Scientist: The target is a UPF0175 family protein, with this sequence: MNAVAYPLRIPQELIDLARIRAEEEYVDQATALRQMLRAGAEDYVLHLVKDGRISSGKAAELLGQSMYDVIRLARKRGMELGATPEQEANASKTAEKLARKLKAR

The starting design is an 89-residue minibinder: SVFTEEESDRLVAIGLKGAAGQKELRDAIVELIGKYIKDYSNGEILTDLVKVAIRVALLKPDAVSDLIAILNNLFDQEDVEQTIEDVLN

Structure prediction before any mutation:
């Protein structure tokens, strides 16, 4: 585990929610806080993927997971991940280049 | 190679549907990633997916952009383009 100490002032309502979660999940409060933070990070990174700002593979690197886990996580949250218009436009350029190379052979 | 011949042939068949089959193709690719990710690198899996894309391009050039768009969404575009060059080389 590669954790670092990072002192932080946390709003009381989030501390209270972490206590509720800790009791329901049978974990200590620090674990509940880390779980809540992890869930927020996952949501943020998945929205970066949905917006086309990063690939699913890059999201996997950022979250320390496999690409498959990222895709499963998006599905559990009801997110449809797919190619953005920019990714489709770039794909069309790549497809044209590929077709030219195949004809030249 | 990572995929079986049957798995690759199925991806080609779906890929030939172009835009109409794009969701089905993405789902099939994701399932294969899940099947093989523990035993093969992302690069090895991408190499087999690029070989599928080349087969689609040879059979129906107009359909291949939809597959490449899936790859650009799942992998870094630079890696996709480099892998195409490597396979063609």
């Amino acid at each position: 585990m590669n954790a670092v100490a990072y002192p932080l002032r946390i709003p009381q309502e989030l501390i209270d929610l972490a206590r509720i979660r800790a009791e329901e999940e049978y974990v200590d409060q620090a674990t509940a806080l880390r779980q809540m933070l992890r869930a927020g990070a996952e949501d943020y990174v998945l929205h970066l993927v949905k917006d086309g700002r990063i690939s699913s593979g890059k999201a996997a690197e950022l979250l320390g997971q496999s690409m498959y886990d990222v895709i499963r996580l998006a599905r559990k949250r009801g997110m449809e991940l797919g190619a953005t218009p920019e990714q489709e436009a770039n794909a069309s350029k790549t497809a044209e280049k590929l077709a030219r190379k195949l004809k030249a052979r | 190679s990572v995929f079986t011949e049957e798995e690759s042939d199925r991806l080609v068949a779906i890929g030939l549907k172009g835009a109409a089959g794009q969701k089905e193709l993405r789902d099939a690719i994701v399932e294969l990633i899940g099947k093989y990710i523990k035993d093969y690198s992302n690069g090895e899996i991408l190499t087999d997916l690029v070989k599928v894309a080349i087969r689609v391009a040879l059979l129906k050039p107009d359909a291949v952009s939809d597959l490449i768009a899936i790859l650009n969404n799942l992998f870094d575009q630079e890696d996709v383009e480099q892998t195409i060059e490597d396979v063609l080389n």

How does it sit on the target?

Colleague: Every structure and outcome here is computed rather than measured, with each effect coming from a comparison of predicted interfaces. Binder helix 2 lies against target Ser66, Tyr68, Ile71, Arg75 and Leu81. Helices 3, 4 and 5 meet the target's largely helical stretch from Gln87 to Arg105. At the end of helix 4, binder Asn73 and Leu74 make backbone hydrogen bonds with target Ser56 and Gly57.

Scientist: Taking that as the parent sequence, would ordering p.Ile54Val give me a better binder?

Colleague: No, an equivalent one is predicted, so the parent stays. In helix 3, isoleucine grazes target Leu98 and Leu102, while valine rests against Leu102. Either branched hydrophobic side chain seems adequate.

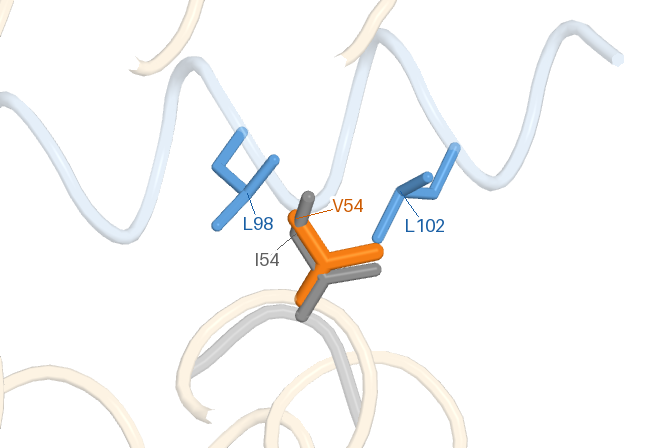
The p.Ile54Val swap beside target Leu98 and Leu102, with the old side chain gray, the new one orange and target residues blue. In every panel, a dashed line is a polar contact in that particular model; a bond that most other predictions lack is treated as absent in the text.

Scientist: Is the variant with p.Ala57Phe and p.Ala69Phe worse at binding than the parent sequence?

Colleague: Yes, far worse in the prediction. Binder Ala57 in helix 3 touches target Leu98, and Ala69 in helix 4 touches target Glu88. The variant cannot be placed reliably. Crowding by the rings is plausible, though neither swap can be singled out.

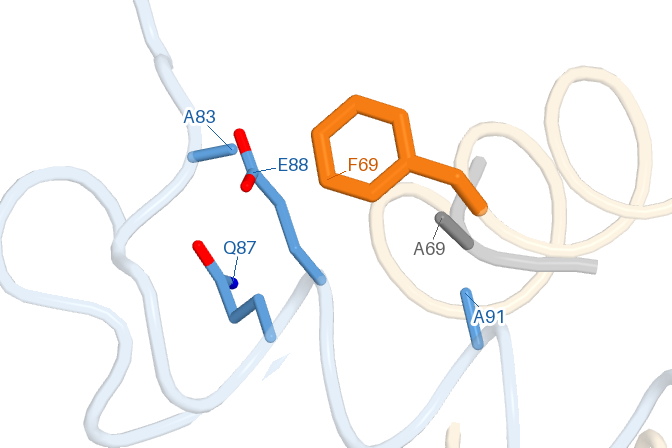
The p.Ala69Phe swap with target Ala83, Gln87, Glu88 and Ala91.

Scientist: I'd welcome your opinion on whether p.Tyr40His pushes affinity up or down.

Colleague: Neither direction, the prediction suggests. Neither ring keeps a steady hold on the target from this binder loop, and the swap is left behind.

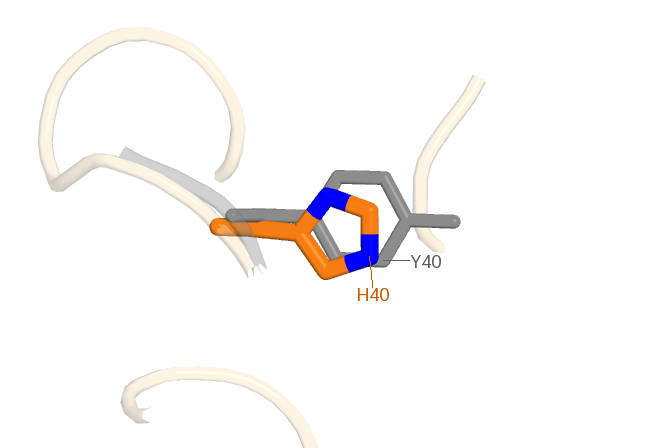
The p.Tyr40His swap, with no target residue near enough to draw.

Scientist: Would p.Ile84Lys give me a better binder than I have now?

Colleague: No, a far worse one is expected. In helix 5, isoleucine only brushes target Thr94 and Leu98, yet with lysine no dependable arrangement emerges. A charge here may disrupt hydrophobic packing that supports the binder's own fold.

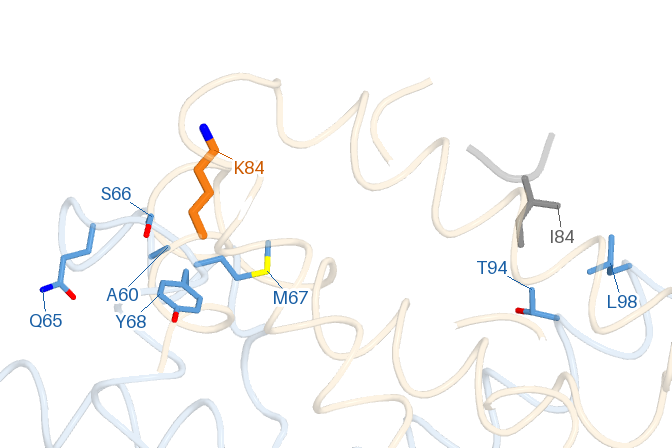
The p.Ile84Lys variant laid onto the parent's pose, with target residues including Met67, Thr94 and Leu98.

Scientist: Does combining p.Ile68Ala with p.Asp76Glu make binding worse?

Colleague: Yes, far worse as modelled. Binder Ile68 in helix 4 nestles against target Ala91, Thr94 and Ala95, while the binder's loop residue Asp76 hydrogen-bonds to target Ser55. The variant's placement is uncertain. Lost hydrophobic bulk, an overlong acid or both could be responsible.

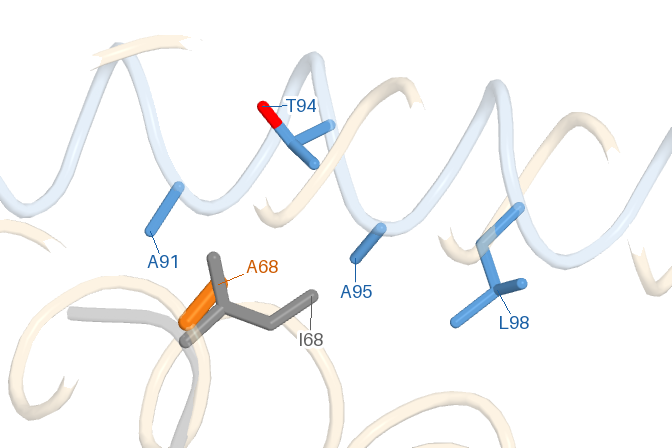
The p.Ile68Ala swap laid onto the parent's pose, with target Ala91, Thr94, Ala95 and Leu98.

Scientist: Which way do p.Asn73Met and p.Glu85Arg together move affinity?

Colleague: Sharply down, by prediction. Binder Asn73 hydrogen-bonds to target Gln87 and the Gly82 backbone, and Glu85 in helix 5 forms a salt bridge with target Lys101. Methionine lacks the amide and arginine reverses the charge, so either could hurt, but there is no trustworthy structure to inspect.

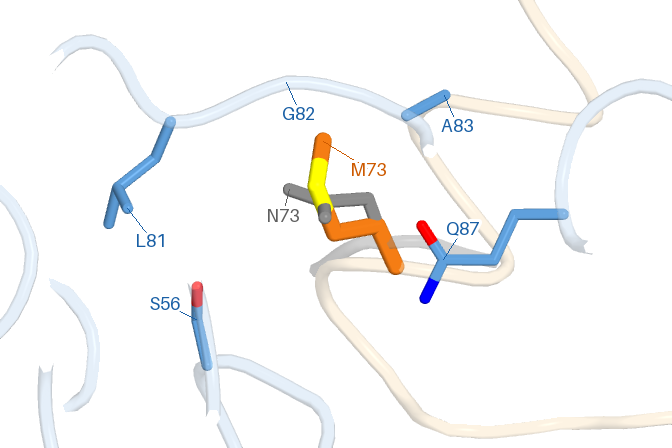
The p.Asn73Met swap laid onto the parent's pose, with target Ser56, Gly82 and Gln87.

Scientist: Would ordering p.Asn72Phe get me a better binder?

Colleague: Yes, a better one is predicted, and it becomes the parent sequence. From helix 4, asparagine touches only target Gln87, whereas phenylalanine spreads over Gln87, Asn90, Ala91 and Thr94. The broad ring probably helps by burying more of that helix face. Binder Ile54 also settles against target Leu102.

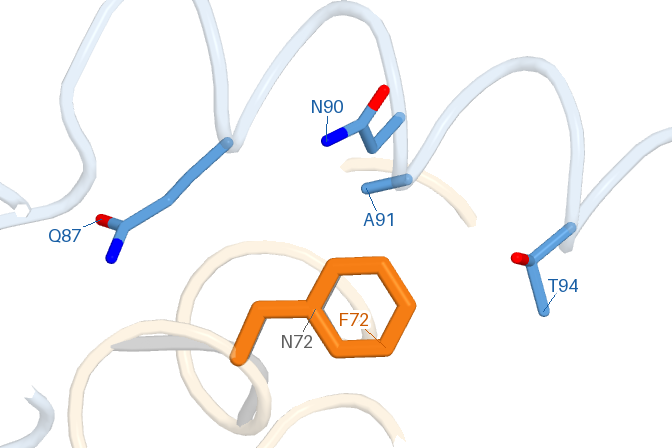
The p.Asn72Phe swap with target Gln87, Asn90, Ala91 and Thr94.

Scientist: Is a variant with p.Phe72Ile and p.Asp76Ala worse than this new parent?

Colleague: Yes, it is computed to be worse. Isoleucine keeps the ring's other partners but misses target Thr94, and alanine cannot make aspartate's hydrogen bond to target Ser55. Binder Leu88 also leaves target Leu98. This step doesn't separate those costs.

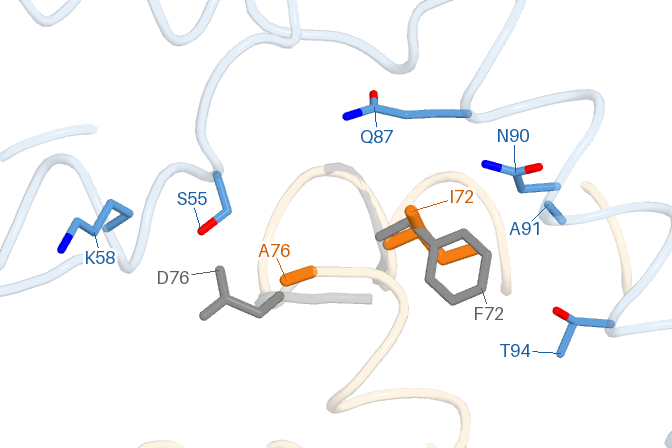
The p.Phe72Ile and p.Asp76Ala swaps with target Ser55, Gln87, Asn90, Ala91 and Thr94.

Scientist: What is your view of p.Asn73Glu: affinity up or down?

Colleague: Up, in the prediction, so it joins Phe72 in the parent sequence. Glutamate gives up hydrogen bonds to target Gly82 and Gln87, but still lies against Gly82 and Ala83 and adds a hydrogen bond to Ser56 alongside the backbone one. Its reach may suit that serine. Elsewhere, target Arg75 loses both its salt bridge with binder Asp27 and its closeness to the like-charged binder Arg26.

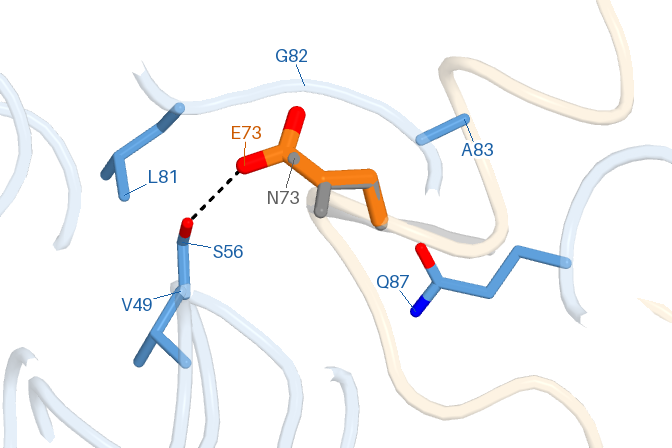
The p.Asn73Glu swap with target Ser56, Gly82, Ala83 and Gln87.

Scientist: Would p.Ala69Gly with p.Glu73Leu improve on what I have now?

Colleague: No, weaker binding is expected. Leucine touches target Leu81 and Gly82 but keeps only the backbone bond to Ser56. Glycine loses contact with target Glu88 and may loosen helix 4. New salt bridges from binder Arg26 and Asp27 to target Glu80 and Arg75 apparently don't compensate.

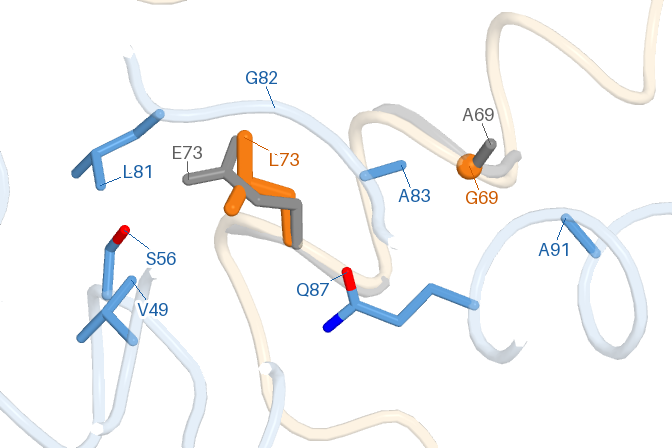
The p.Glu73Leu and p.Ala69Gly swaps with target Ser56, Leu81, Gly82, Ala83 and Ala91.

Scientist: Is p.Ile33Met worse at binding than the parent sequence?

Colleague: Yes, far worse by computation. Both side chains reach target Met67 from helix 2. Among other shifts, binder Glu73 loses its side-chain bond to target Ser56, and binder Arg26 leaves target Leu81 and nears Arg75. The contacts don't readily explain so large a drop.

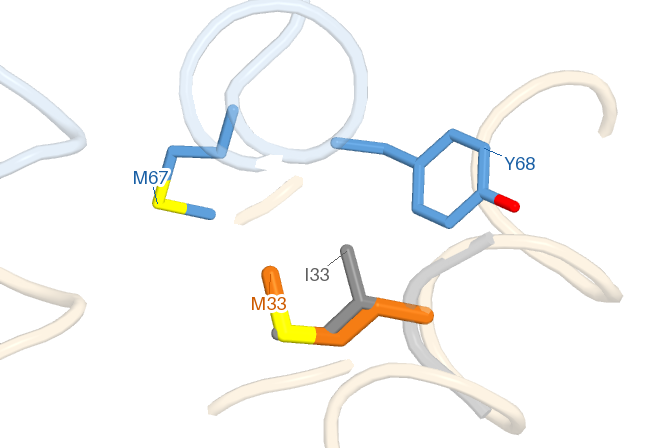
The p.Ile33Met swap with target Met67 and Tyr68.

Scientist: Do p.Ala69Phe and p.Glu73Tyr together raise or lower affinity?

Colleague: They lower predicted affinity greatly. Phenylalanine touches target Ala83 and Gln87 as well as Glu88, while tyrosine trades Gly82, Ala83 and the side-chain bond to Ser56 for Leu81. Binder Phe72 also loses target Gln87, so the added rings may crowd this corner.

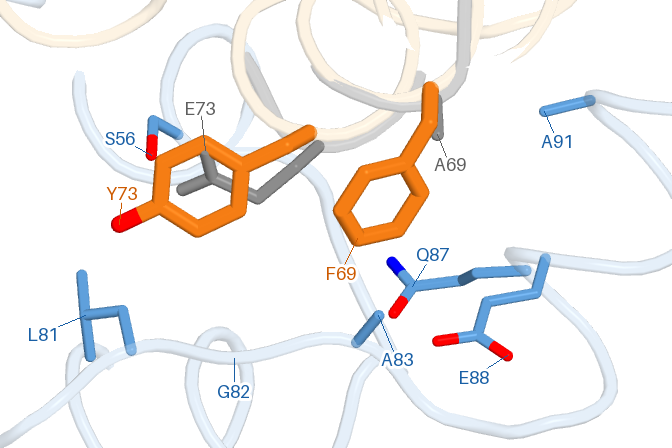
The p.Glu73Tyr and p.Ala69Phe swaps with target Ser56, Leu81, Ala83, Gln87 and Glu88.

Scientist: Would I get a better binder by ordering p.Ser65Val with p.Phe72Glu?

Colleague: No, a worse one is predicted. In helix 4, valine sits more firmly than serine against target Ala91 and Ser92. Glutamate replaces the ring's broad packing with hydrogen bonds to target Thr94 and the Ala91 backbone, and binder Ile54 and Val64 lose their packing too. I suspect the missing ring, but this step doesn't isolate it.

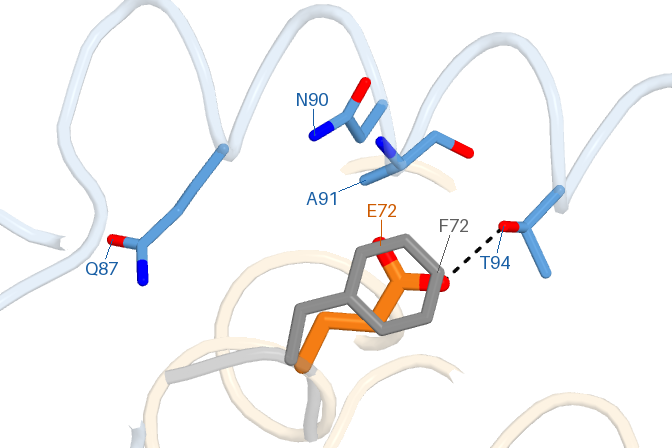
The p.Phe72Glu swap with target Gln87, Asn90, Ala91 and Thr94.

Scientist: Is the p.Glu81Gly variant a weaker binder than the parent?

Colleague: Yes, weaker as modelled. Glutamate in helix 5 hydrogen-bonds to target Thr94, whereas glycine makes no lasting contact and tends to destabilize helices. Binder Glu73 also loses its side-chain bond to target Ser56.

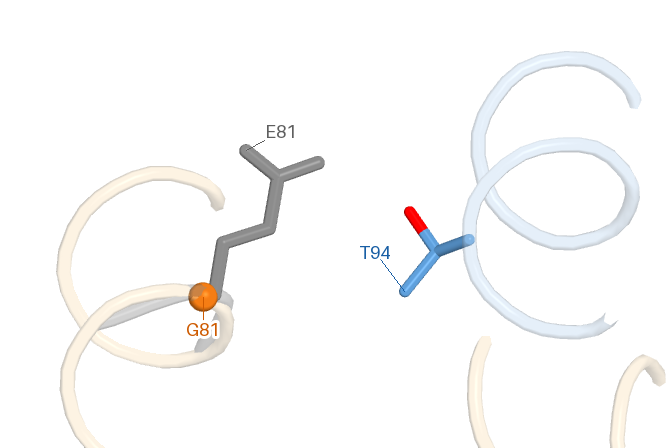
The p.Glu81Gly swap with target Thr94.

Scientist: Where would you expect p.Glu73Asp to push affinity?

Colleague: Down, according to the prediction. Aspartate retains the charge, the packing against target Gly82 and Ala83, and the backbone bond to Ser56. Its shorter side chain misses the additional Ser56 bond, which suggests that charge without reach is insufficient.

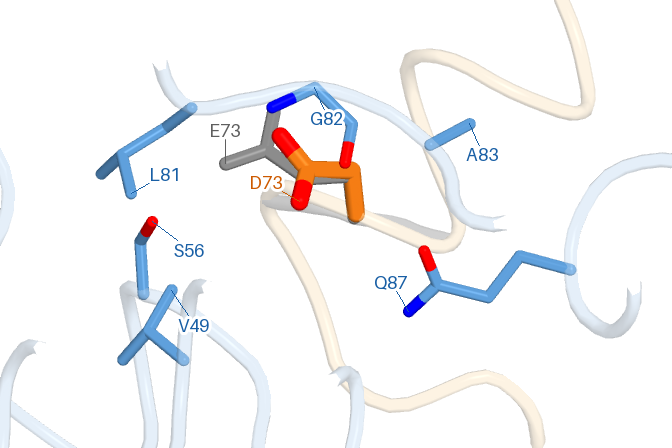
The p.Glu73Asp swap with target Ser56, Gly82, Ala83 and Gln87.

Scientist: Would p.Glu73Asn plus p.Gln77Glu give me a better binder?

Colleague: No, a worse one is computed. Asparagine recovers its bonds to target Gly82 and Gln87 but lacks the side-chain bond to Ser56. In helix 5, either residue at 77 touches and hydrogen-bonds to target Asn90. Since Asn73 already ranks below Glu73 on its own, that reversal could account for the loss.

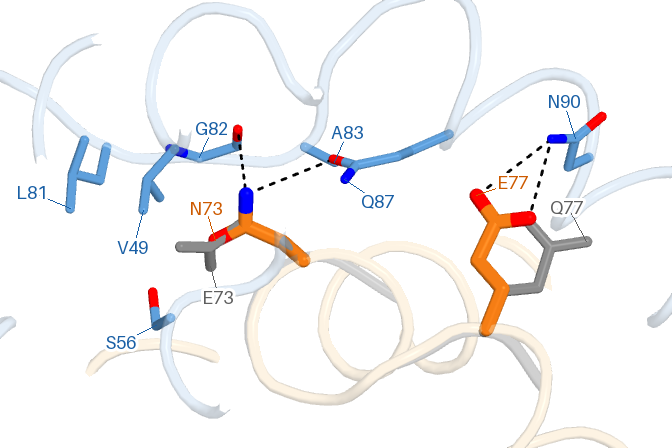
The p.Glu73Asn and p.Gln77Glu swaps with target Ser56, Gly82, Gln87 and Asn90.

Scientist: Does p.Asp66Ser bind worse than the parent sequence?

Colleague: No, they're predicted to be comparable, and the parent stays. Aspartate in helix 4 sits near the like-charged target Glu88, while serine has no steady partner. Any repulsion there seems to cost little.

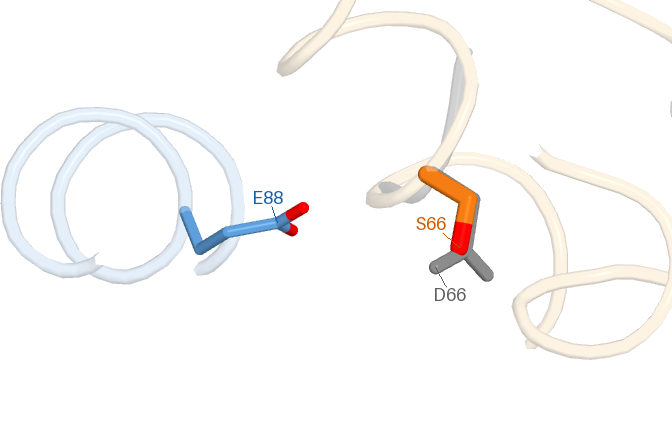
The p.Asp66Ser swap with target Glu88.

Scientist: Does p.Asp86Glu send affinity up or down?

Colleague: Neither, as modelled, so it isn't kept. Neither acid engages the target consistently from this spot in helix 5.

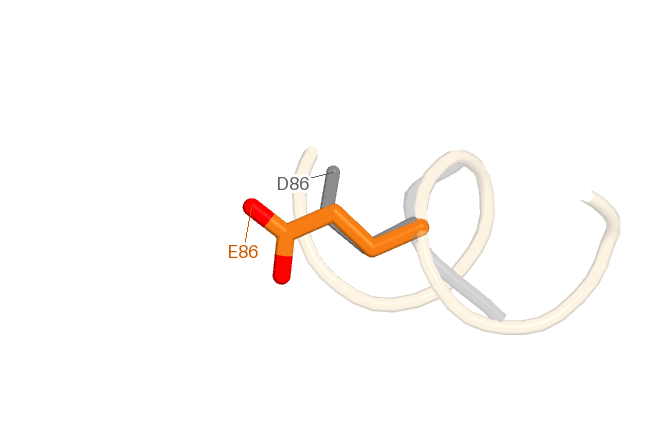
The p.Asp86Glu swap, with no target residue near enough to draw.

Scientist: Would ordering p.Arg26Tyr with p.Ile37Glu give me a better binder?

Colleague: Yes, a better one is predicted, and both helix 2 swaps are kept. Tyrosine covers target Leu81 and Gly82, where arginine touches only Leu81. Isoleucine merely rests against target Ser66, whereas glutamate hydrogen-bonds to it and to the backbone of Met67 and Tyr68, and leans on Tyr68. An acid plausibly suits the exposed backbone amides at the start of that target helix. Binder Asp27 also regains its salt bridge with target Arg75. The credit belongs to the pair.

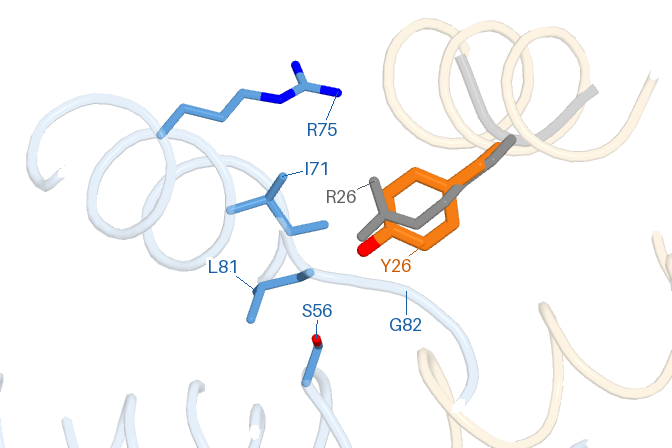
The p.Arg26Tyr swap with target Ile71, Arg75, Leu81 and Gly82.

Scientist: Which design ranks best overall?

Colleague: The one carrying p.Arg26Tyr, p.Ile37Glu, p.Asn72Phe and p.Asn73Glu. Its interface is confidently modelled, and it is predicted to bind far better than the start. Its sequence is: SVFTEEESDRLVAIGLKGAAGQKELYDAIVELIGKYEKDYSNGEILTDLVKVAIRVALLKPDAVSDLIAILFELFDQEDVEQTIEDVLN

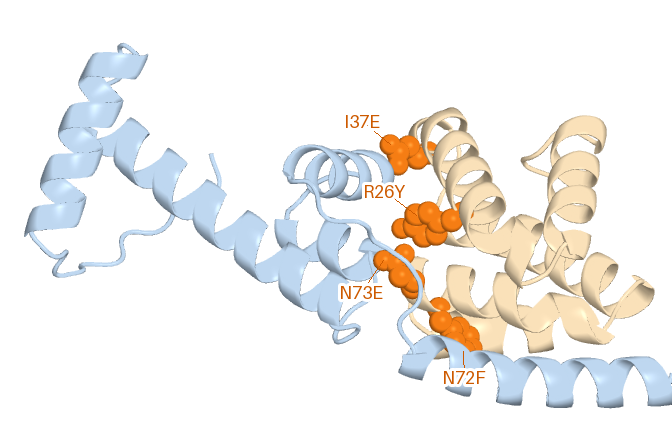
The whole final complex, with the target pale blue, the binder pale orange and side chains that differ from the start as orange spheres.

Scientist: So what does this target want from a binder?

Colleague: The predictions favor an aromatic ring at binder position 72, lying across the target helix from Gln87 to Thr94, and glutamate at 73, long enough to reach target Ser56. Single swaps support both. They also favor binder Tyr26 and Glu37 as a pair, putting a ring against the target's Leu81 loop and an acid beside its Ser66.

Around those, they favor keeping isoleucine at binder positions 33 and 84, and glutamate at 81 for target Thr94. Paired swaps argue less directly for small alanines at 57 and 69, hydrophobic bulk at 68, aspartate at 76, and an acid at 85 facing target Lys101. Binder positions 40, 54, 66 and 86 tolerate the swaps tried.

The predictions disfavor methionine at 33, lysine at 84, glycine at 81 and a shorter side chain at 73. Every combination that removes the ring at 72, puts a hydrophobic or aromatic residue at 73, or adds a ring at 57 or 69 also ranks lower.